# Side-chain swaps in a minibinder for a winged helix-turn-helix regulator

The target is a winged helix-turn-helix transcriptional regulator from Kitasatospora purpeofusca, or possibly one domain of it. The binding site spans helices, strands and loops, mixing several arginines with nonpolar patches.

Target sequence: MTRSQAVKLDVCGVTAVVAVIDGKWKTSLLWLLEAGPQRPAEIRRRLPGLSEKVLTQALREMESDGLVHREVHDVLPLKTVYSLTDFGRRLSVALGPVSDLGHERLDRLTAERAEQAGRVGQVGQVGQVGQVESSAS

Starting minibinder, 69 residues: SMTRAELIKEIRETKLEKEDFLESVIFERNLLEMDDDATKESFDKLQKIKEEGLEYFKEKLDKLNEELQ

Backbone model:
Amino acid sequence: MTRSQAVKLDVCGVTAVVAVIDGKWKTSLLWLLEAGPQRPAEIRRRLPGLSEKVLTQALREMESDGLVHREVHDVLPLKTVYSLTDFGRRLSVALGPVSDLGHERLDRLTAERAEQAGRVGQVGQVGQVGQVESSAS
Amino acid sequence: SMTRAELIKEIRETKLEKEDFLESVIFERNLLEMDDDATKESFDKLQKIKEEGLEYFKEKLDKLNEELQ
């Protein structure tokens, strides 16, 4: 589901939230802005791989969705600053437990992969995970 | 008056602020390019803001470097 269309007429609040944090960067931007207001250059320095165009589009969408507020200081020198709205801040905080649960899942999968690689190494040879094509990564 | 260490720090901070300023100009230009209501006047105003900001940073850095001598 890629849009907040007619489904939202009887949809739960979680689905409404998922609709505004889609894409690769928006959750990272929420988390980054929780620390305080940021300029685009500051954001890009902290999120390697985020291009100017992708950042611009993401922030524009987040502003339209009420997650961030854009302030332009039209004095010399020009300064553009983004900050979380009240809704954006509350959403960022609410995602903390979701992130915690996600990390528990990732830790479990990592442990399972390490255990599987150990068993394969004991049968064939002792080696690092993935070093001799005997393990799953 | 500022110490030598304070002047060096201020020069570094001013150079970073200049980079942040230039990124703000690029960011605002990208938004204008997405704005159906943007006019030639909108782009000309932004270009003038860029030129004025560059002069501001040049003057500030020249003064700090002169004081550091």

The binder's first helix runs across the target from Arg39 and Arg45 to Thr56, Arg60 and Arg70. Its second helix meets a target loop containing Leu76, Pro77 and Leu78.

All structures and effects on binding described here come from computation, not experiment. Each design is made from, and compared with, the working design, meaning the best so far.

## The first helix and its charged neighbours

Binder Glu17 forms a salt bridge with target Arg39, while Met34 rests against target Thr56 and Arg60. What do E17V and M34L do together?

Prediction: The design is a poorer predicted binder, and the starting sequence remains the working design. No reliable pose emerges. Losing the charge or methionine's reach could each be responsible.

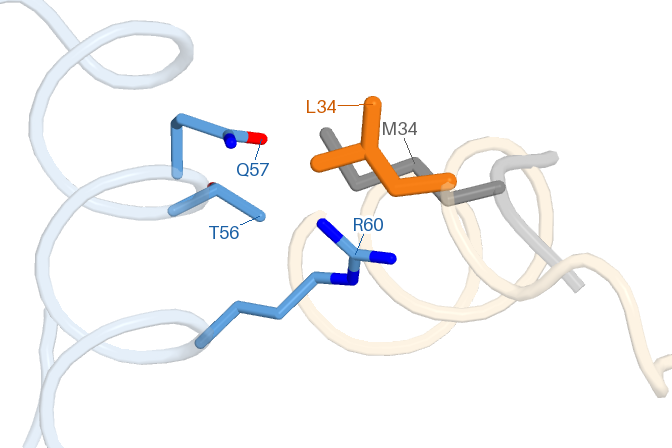
M34L beside target Thr56, Gln57 and Arg60, with the old side chain gray, the new one orange and target residues blue. In every panel, a dashed line is a polar contact in that particular model; the discussion ignores those that don't recur across predictions.

Binder Asp20 touches target Arg39 and Ala41 and pairs with Arg45, but lies near the like-charged Glu42. How does D20N fare?

Prediction: Predicted binding is about the same, so the swap is set aside. Asn20 still touches Arg39 and Ala41 and hydrogen bonds to Arg45, while binder Ile26 gains contact with target Glu52. Relief from repulsion may offset the lost salt bridge.

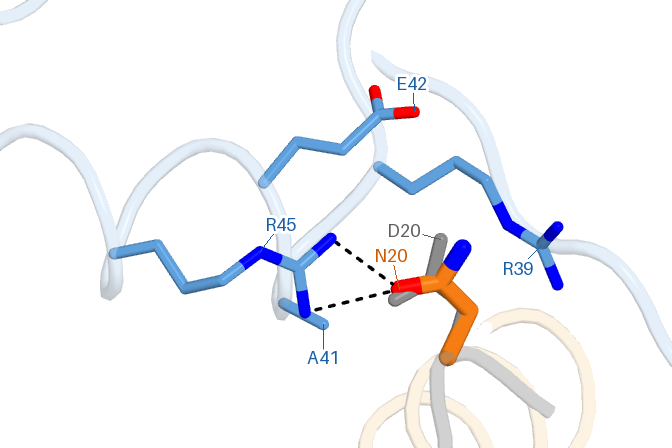
D20N among target Arg39, Ala41, Glu42 and Arg45.

Binder Glu23 touches target Ala41 and forms a salt bridge with Arg44, close to the target's Glu52. Binder Leu31 lies against target Thr56 and Arg70. What follows from E23Q with L31F?

Prediction: This design is predicted to bind more weakly, and its placement is uncertain. Glutamine gives up the charge pair and phenylalanine adds bulk, either of which might explain it.

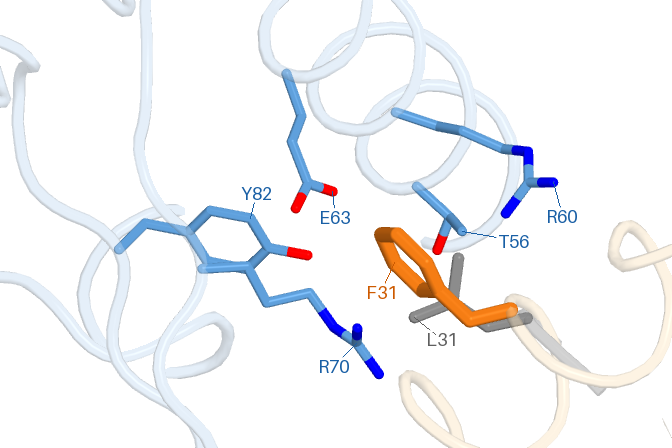
L31F near target Thr56, Arg60 and Arg70.

Binder Glu28 makes a salt bridge with target Arg70 and a hydrogen bond to Thr80. What is the effect of E28D?

Prediction: It gives a poorer predicted binder with no dependable pose. Aspartate keeps the charge but is one carbon shorter, which suggests that reach matters here.

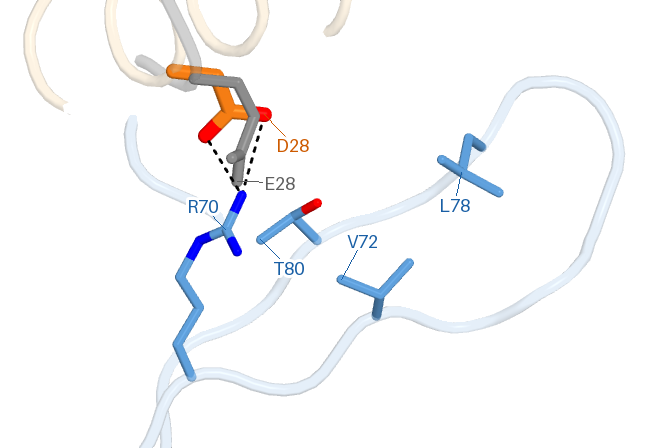
E28D with target Arg70, Val72, Leu78 and Thr80.

Binder Glu23 and Glu28 pair with target Arg44 and Arg70, respectively. What happens with E23Y and E28Q?

Prediction: Weaker binding is predicted, and the new contacts cannot be assigned. Both replacements are neutral, so lost salt bridges are a plausible cause.

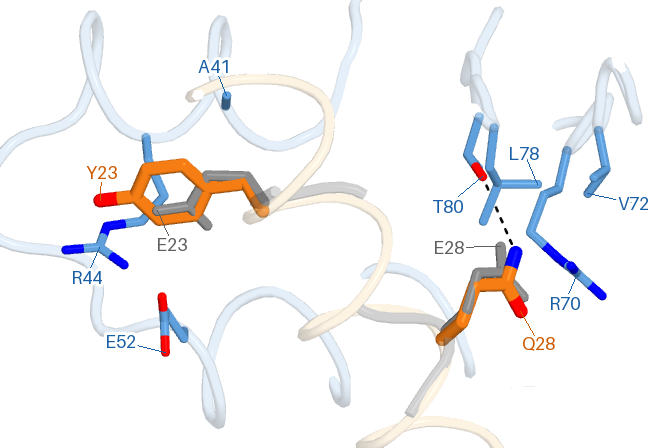
E23Y and E28Q near target Arg44, Glu52, Arg70 and Thr80.

Binder Glu28 and Leu31 both contact target Arg70. How does a design with E28Y and L31R compare?

Prediction: It is a far poorer predicted binder and cannot be placed with confidence. Removing an acid while adding a positive charge may turn attraction to Arg70 into repulsion, and tyrosine may also crowd the site.

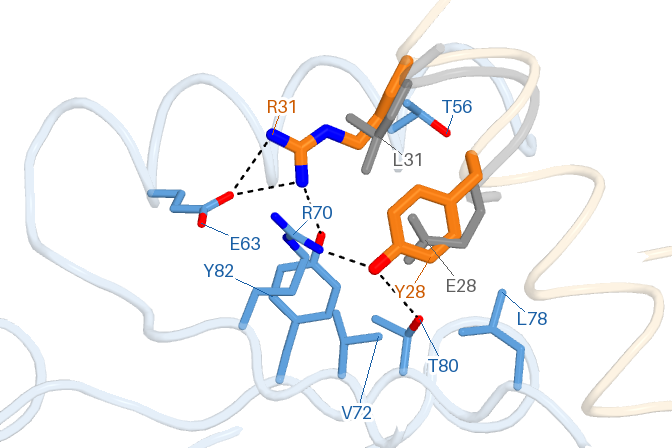
L31R and E28Y near target Thr56, Arg70 and Thr80.

Binder Met34 lies across target Thr56 and Arg60. What does M34N do alone?

Prediction: The design is predicted to bind more weakly. There is no trustworthy pose to inspect, but short, polar asparagine probably cannot cover the surface that methionine reaches.

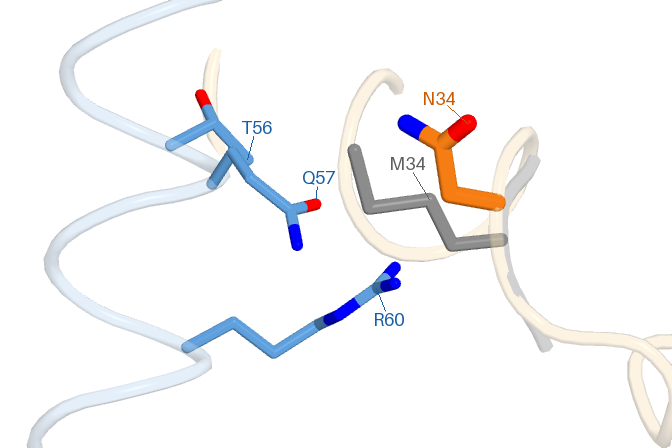
M34N beside target Thr56, Gln57 and Arg60.

Binder Glu23 pairs with target Arg44, and Leu31 leans on target Thr56 and Arg70. What comes of E23L with L31V?

Prediction: The result is a poorer predicted binder of uncertain placement. Leucine cannot form the salt bridge, while valine is shorter and less suited to helices, so both swaps are suspects.

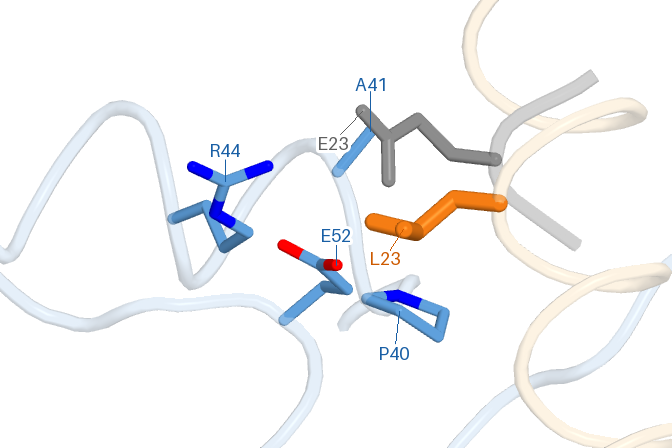
E23L among target Pro40, Ala41, Arg44 and Glu52.

## Around the target's Leu76 to Leu78 loop

Tyr56 and Phe57, on the binder's second helix, sit against target Pro77, while binder Glu17 pairs with target Arg39. How do E17R, Y56T and F57L fare together?

Prediction: They are predicted to weaken binding, with no clear pose. Aromatic rings often stack well on proline, and Arg17 could repel Arg39, but these effects cannot be separated.

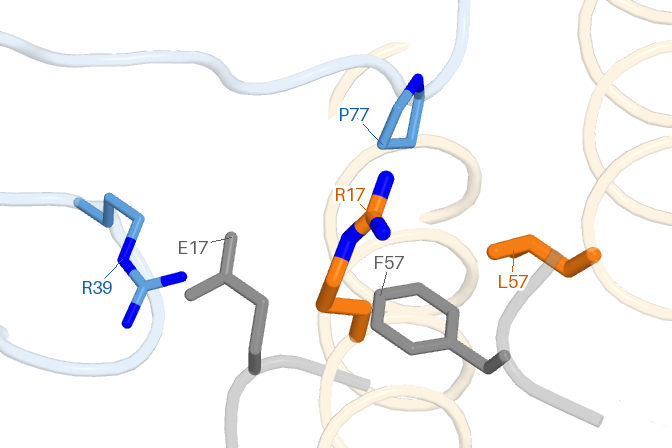
E17R and F57L with target Arg39 and Pro77.

Binder Ser24 touches target Leu78, and Gly53 just grazes target Leu76. What do S24I and G53V do?

Prediction: This design is predicted to bind much more weakly. Its contacts are unresolved, though branched side chains may crowd places that small residues fit.

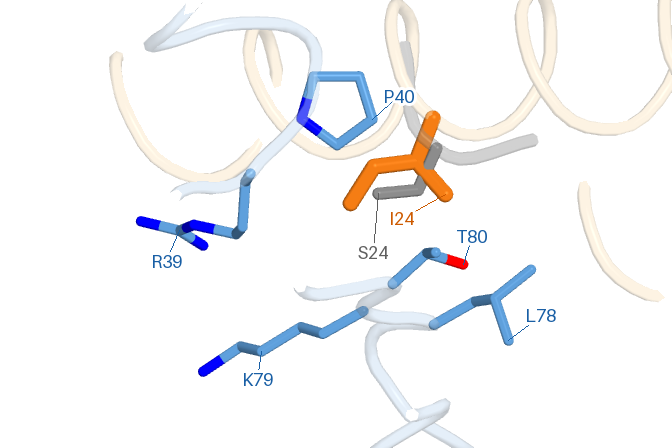
S24I near target Arg39, Pro40, Leu78 and Thr80.

Binder Glu28 reaches target Arg70 and Thr80, on the strands flanking the loop. What about E28H?

Prediction: It makes a poorer predicted binder without a settled pose. Histidine can hydrogen bond but has no negative charge. Taken with E28D, this suggests that the position needs both charge and length.

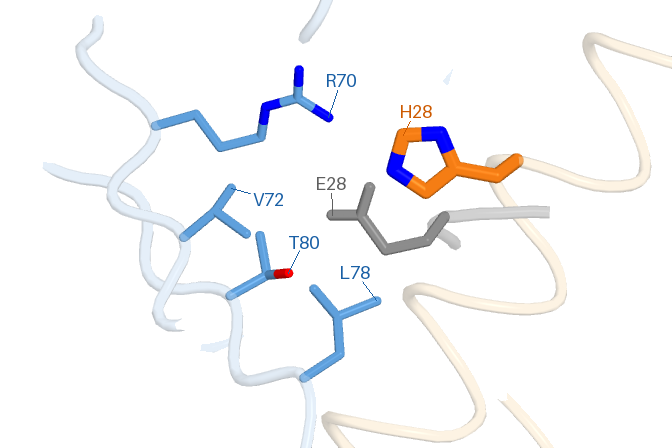
E28H facing target Arg70, Val72, Leu78 and Thr80.

Binder Ser24 meets target Leu78, while Ile26 only brushes target Glu52. How does S24T with I26T compare?

Prediction: Predicted binding is essentially unchanged, and neither swap is kept. Both threonines retain the old contacts, while binder Asp20 loses its contact with target Arg39 and its closeness to Glu42. A small polar residue seems tolerated at position 24.

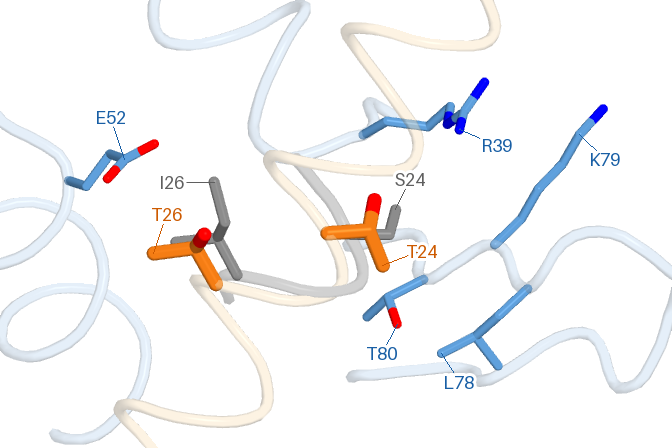
S24T and I26T near target Arg39, Glu52 and Leu78.

Binder Val25 makes only glancing contact with target Leu78, and Glu28 engages target Arg70 and Thr80. What results from V25I with E28Y?

Prediction: The design is a far poorer predicted binder, with no reliable placement. Both designs containing E28Y fall steeply, which casts suspicion on tyrosine, although neither isolates it.

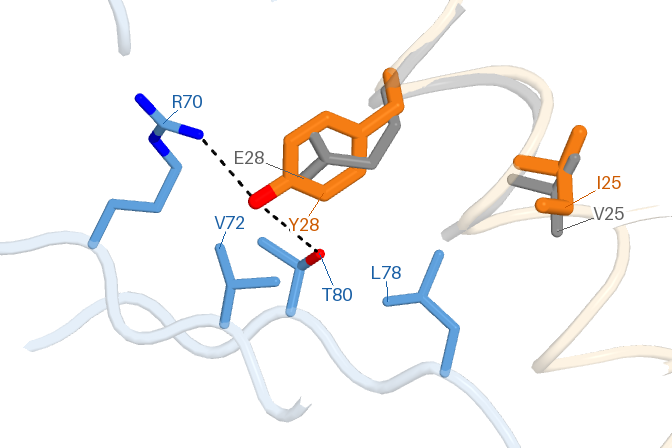
E28Y and V25I beside target Arg70, Leu78 and Thr80.

Binder Gly53 scarcely reaches target Leu76. What does G53V do by itself?

Prediction: Binding is predicted to be weaker, and the pose is uncertain. Valine may crowd the loop or disturb the binder's own packing. The loss is smaller than with S24I included, implying that isoleucine adds a cost in that pair.

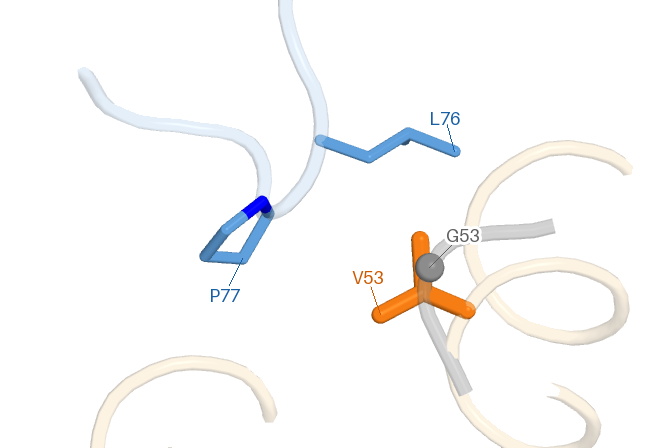
G53V next to target Leu76 and Pro77.

## The middle of the first helix and its flanks

Binder Ser24 rests against target Leu78. What is the effect of S24D?

Prediction: This is a better predicted binder and becomes the working design. Asp24 contacts target Arg39 and Pro40, forming a salt bridge with Arg39 and a hydrogen bond to the Ala41 backbone. Binder Asp20 also no longer sits close to target Glu42. The new charge pair, which neither threonine nor isoleucine can offer, probably explains the gain.

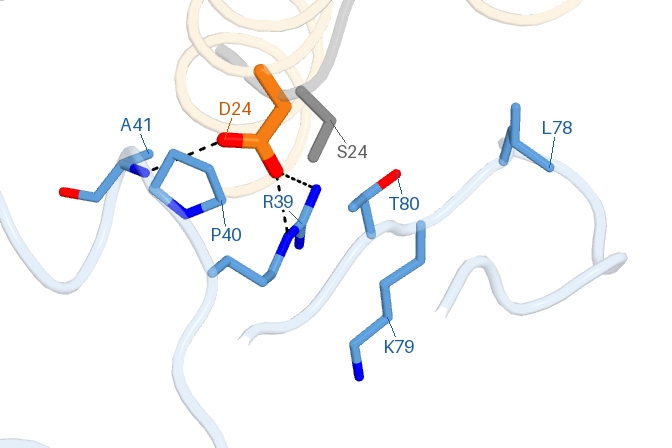
S24D among target Arg39, Pro40, Ala41 and Leu78.

Binder Leu31 contacts target Thr56 and Arg70. Binder Ile26 skims target Glu52, and the binder's own Glu52 now skims target Leu76. How do I26V, L31F and E52D fare?

Prediction: The design is predicted to bind more weakly and is dropped. Val26 settles against target Glu52, binder Asp52 stays marginal, and Phe31 touches target Arg60 and Arg70 but leaves Thr56. That lost contact may matter, though no swap is isolated.

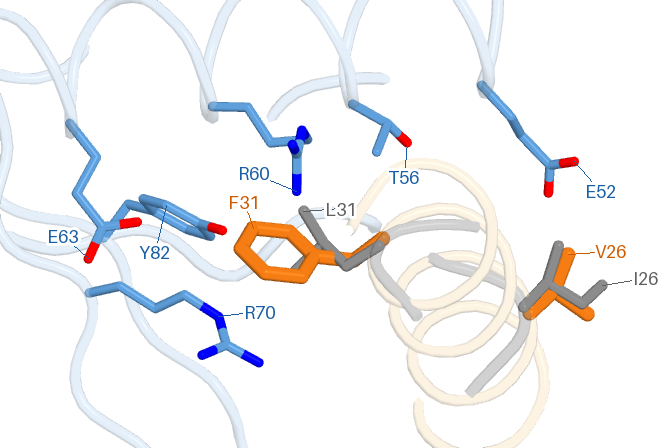
L31F and I26V near target Glu52, Thr56, Arg60 and Arg70.

Binder Phe27 nestles among target Pro40, Leu55, Thr56, Leu59 and Tyr82, while Glu17 pairs with target Arg39. What happens with E17D and F27H?

Prediction: The design is predicted to bind far more tightly, and both swaps join S24D in the working design. His27 still touches Pro40, Thr56 and Tyr82 and adds hydrogen bonds to Thr56 and Tyr82, whereas Asp17 holds no steady contact. Binder Glu23 gains contact with target Pro40, Asp24 with target Lys79, and Asp20 again lies near target Glu42. A polar ring suited to the nearby hydroxyl groups is the likeliest explanation, but a contribution from E17D cannot be excluded.

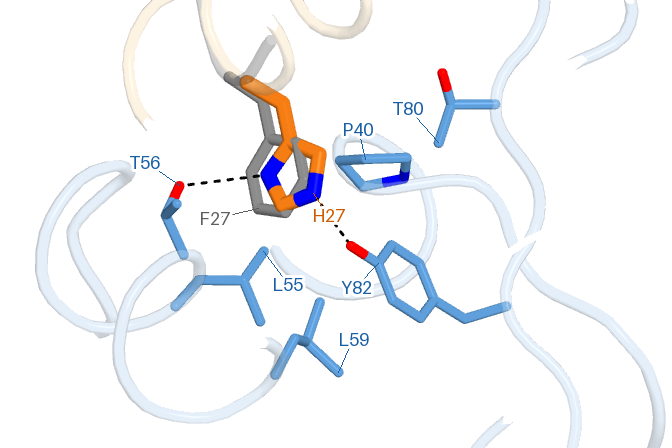
F27H among target Pro40, Thr56, Leu59 and Tyr82.

Asp35, in a binder loop, has no lasting contact with the target. What does D35N do?

Prediction: Predicted binding stays about level, and the swap is not carried forward. Asn35 likewise finds no steady partner, which probably explains why the charge matters little.

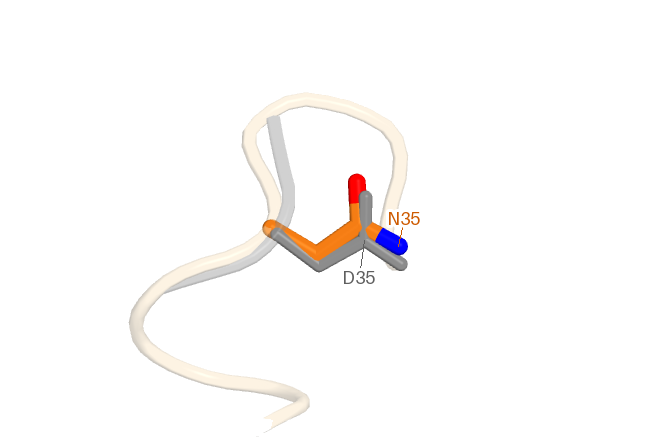
D35N, with no target residue close enough to draw.

Binder Asp20 touches target Ala41 and pairs with Arg45 near Glu42. Binder Asn30 meets target Thr56, and Ser42 on the second helix has no consistent target contact. What follows from D20N, N30L and S42D?

Prediction: Together they make a better predicted binder, which becomes the working design. Asn20 touches target Arg39 and hydrogen bonds to Arg45, Leu30 lies against target Glu52 and Thr56, and His27 now reaches target Leu59. Binder Asp42 finds no steady target partner. Since D20N alone changes little in the starting design, leucine's broader packing may be the cause, but the surroundings differ and the credit remains uncertain.

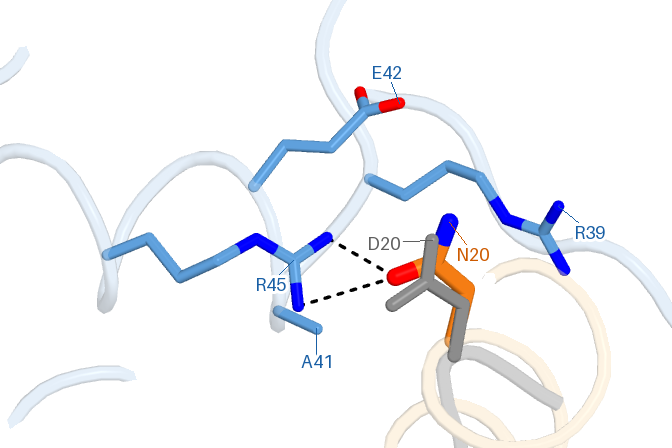
D20N with target Arg39, Ala41, Glu42 and Arg45.

## The whole interface

The best design carries E17D, D20N, S24D, F27H, N30L and S42D. It is predicted to bind far more tightly than the start, with a confidently modelled interface.

Final sequence: SMTRAELIKEIRETKLDKENFLEDVIHERLLLEMDDDATKEDFDKLQKIKEEGLEYFKEKLDKLNEELQ

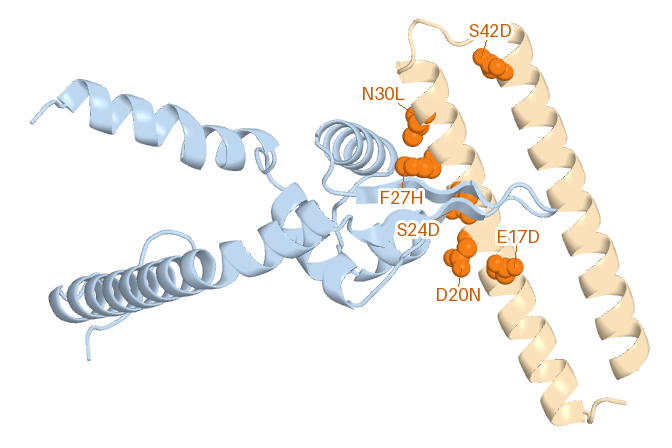
The final complex, with the target pale blue, the binder pale orange and side chains that differ from the start as orange spheres.

The predictions favor a first helix that presents acids to the target's arginines. Aspartate suits position 24, where in the final model it pairs with Arg39 and hydrogen bonds to the backbone of target Thr80, in place of Ala41. Position 28 favors glutamate, apparently for both reach and charge toward Arg70. Binder Glu23 pairs with Arg44, though it is never swapped alone, and Asp17 does reach Arg39 in the final model. Position 20 accepts aspartate or asparagine.

Around target Thr56, the favored combination is a hydrogen-bonding ring at binder position 27 with nonpolar Leu30, Leu31 and Met34. Binder Phe21, Ile49, Tyr56 and Phe57 supply nonpolar cover for the target's Leu76 to Leu78 loop. The predictions argue against shortening or neutralizing Glu28, placing a short polar residue at 34, or putting valine at 53. Less directly, they also disfavor isoleucine at 24 and replacing Leu31.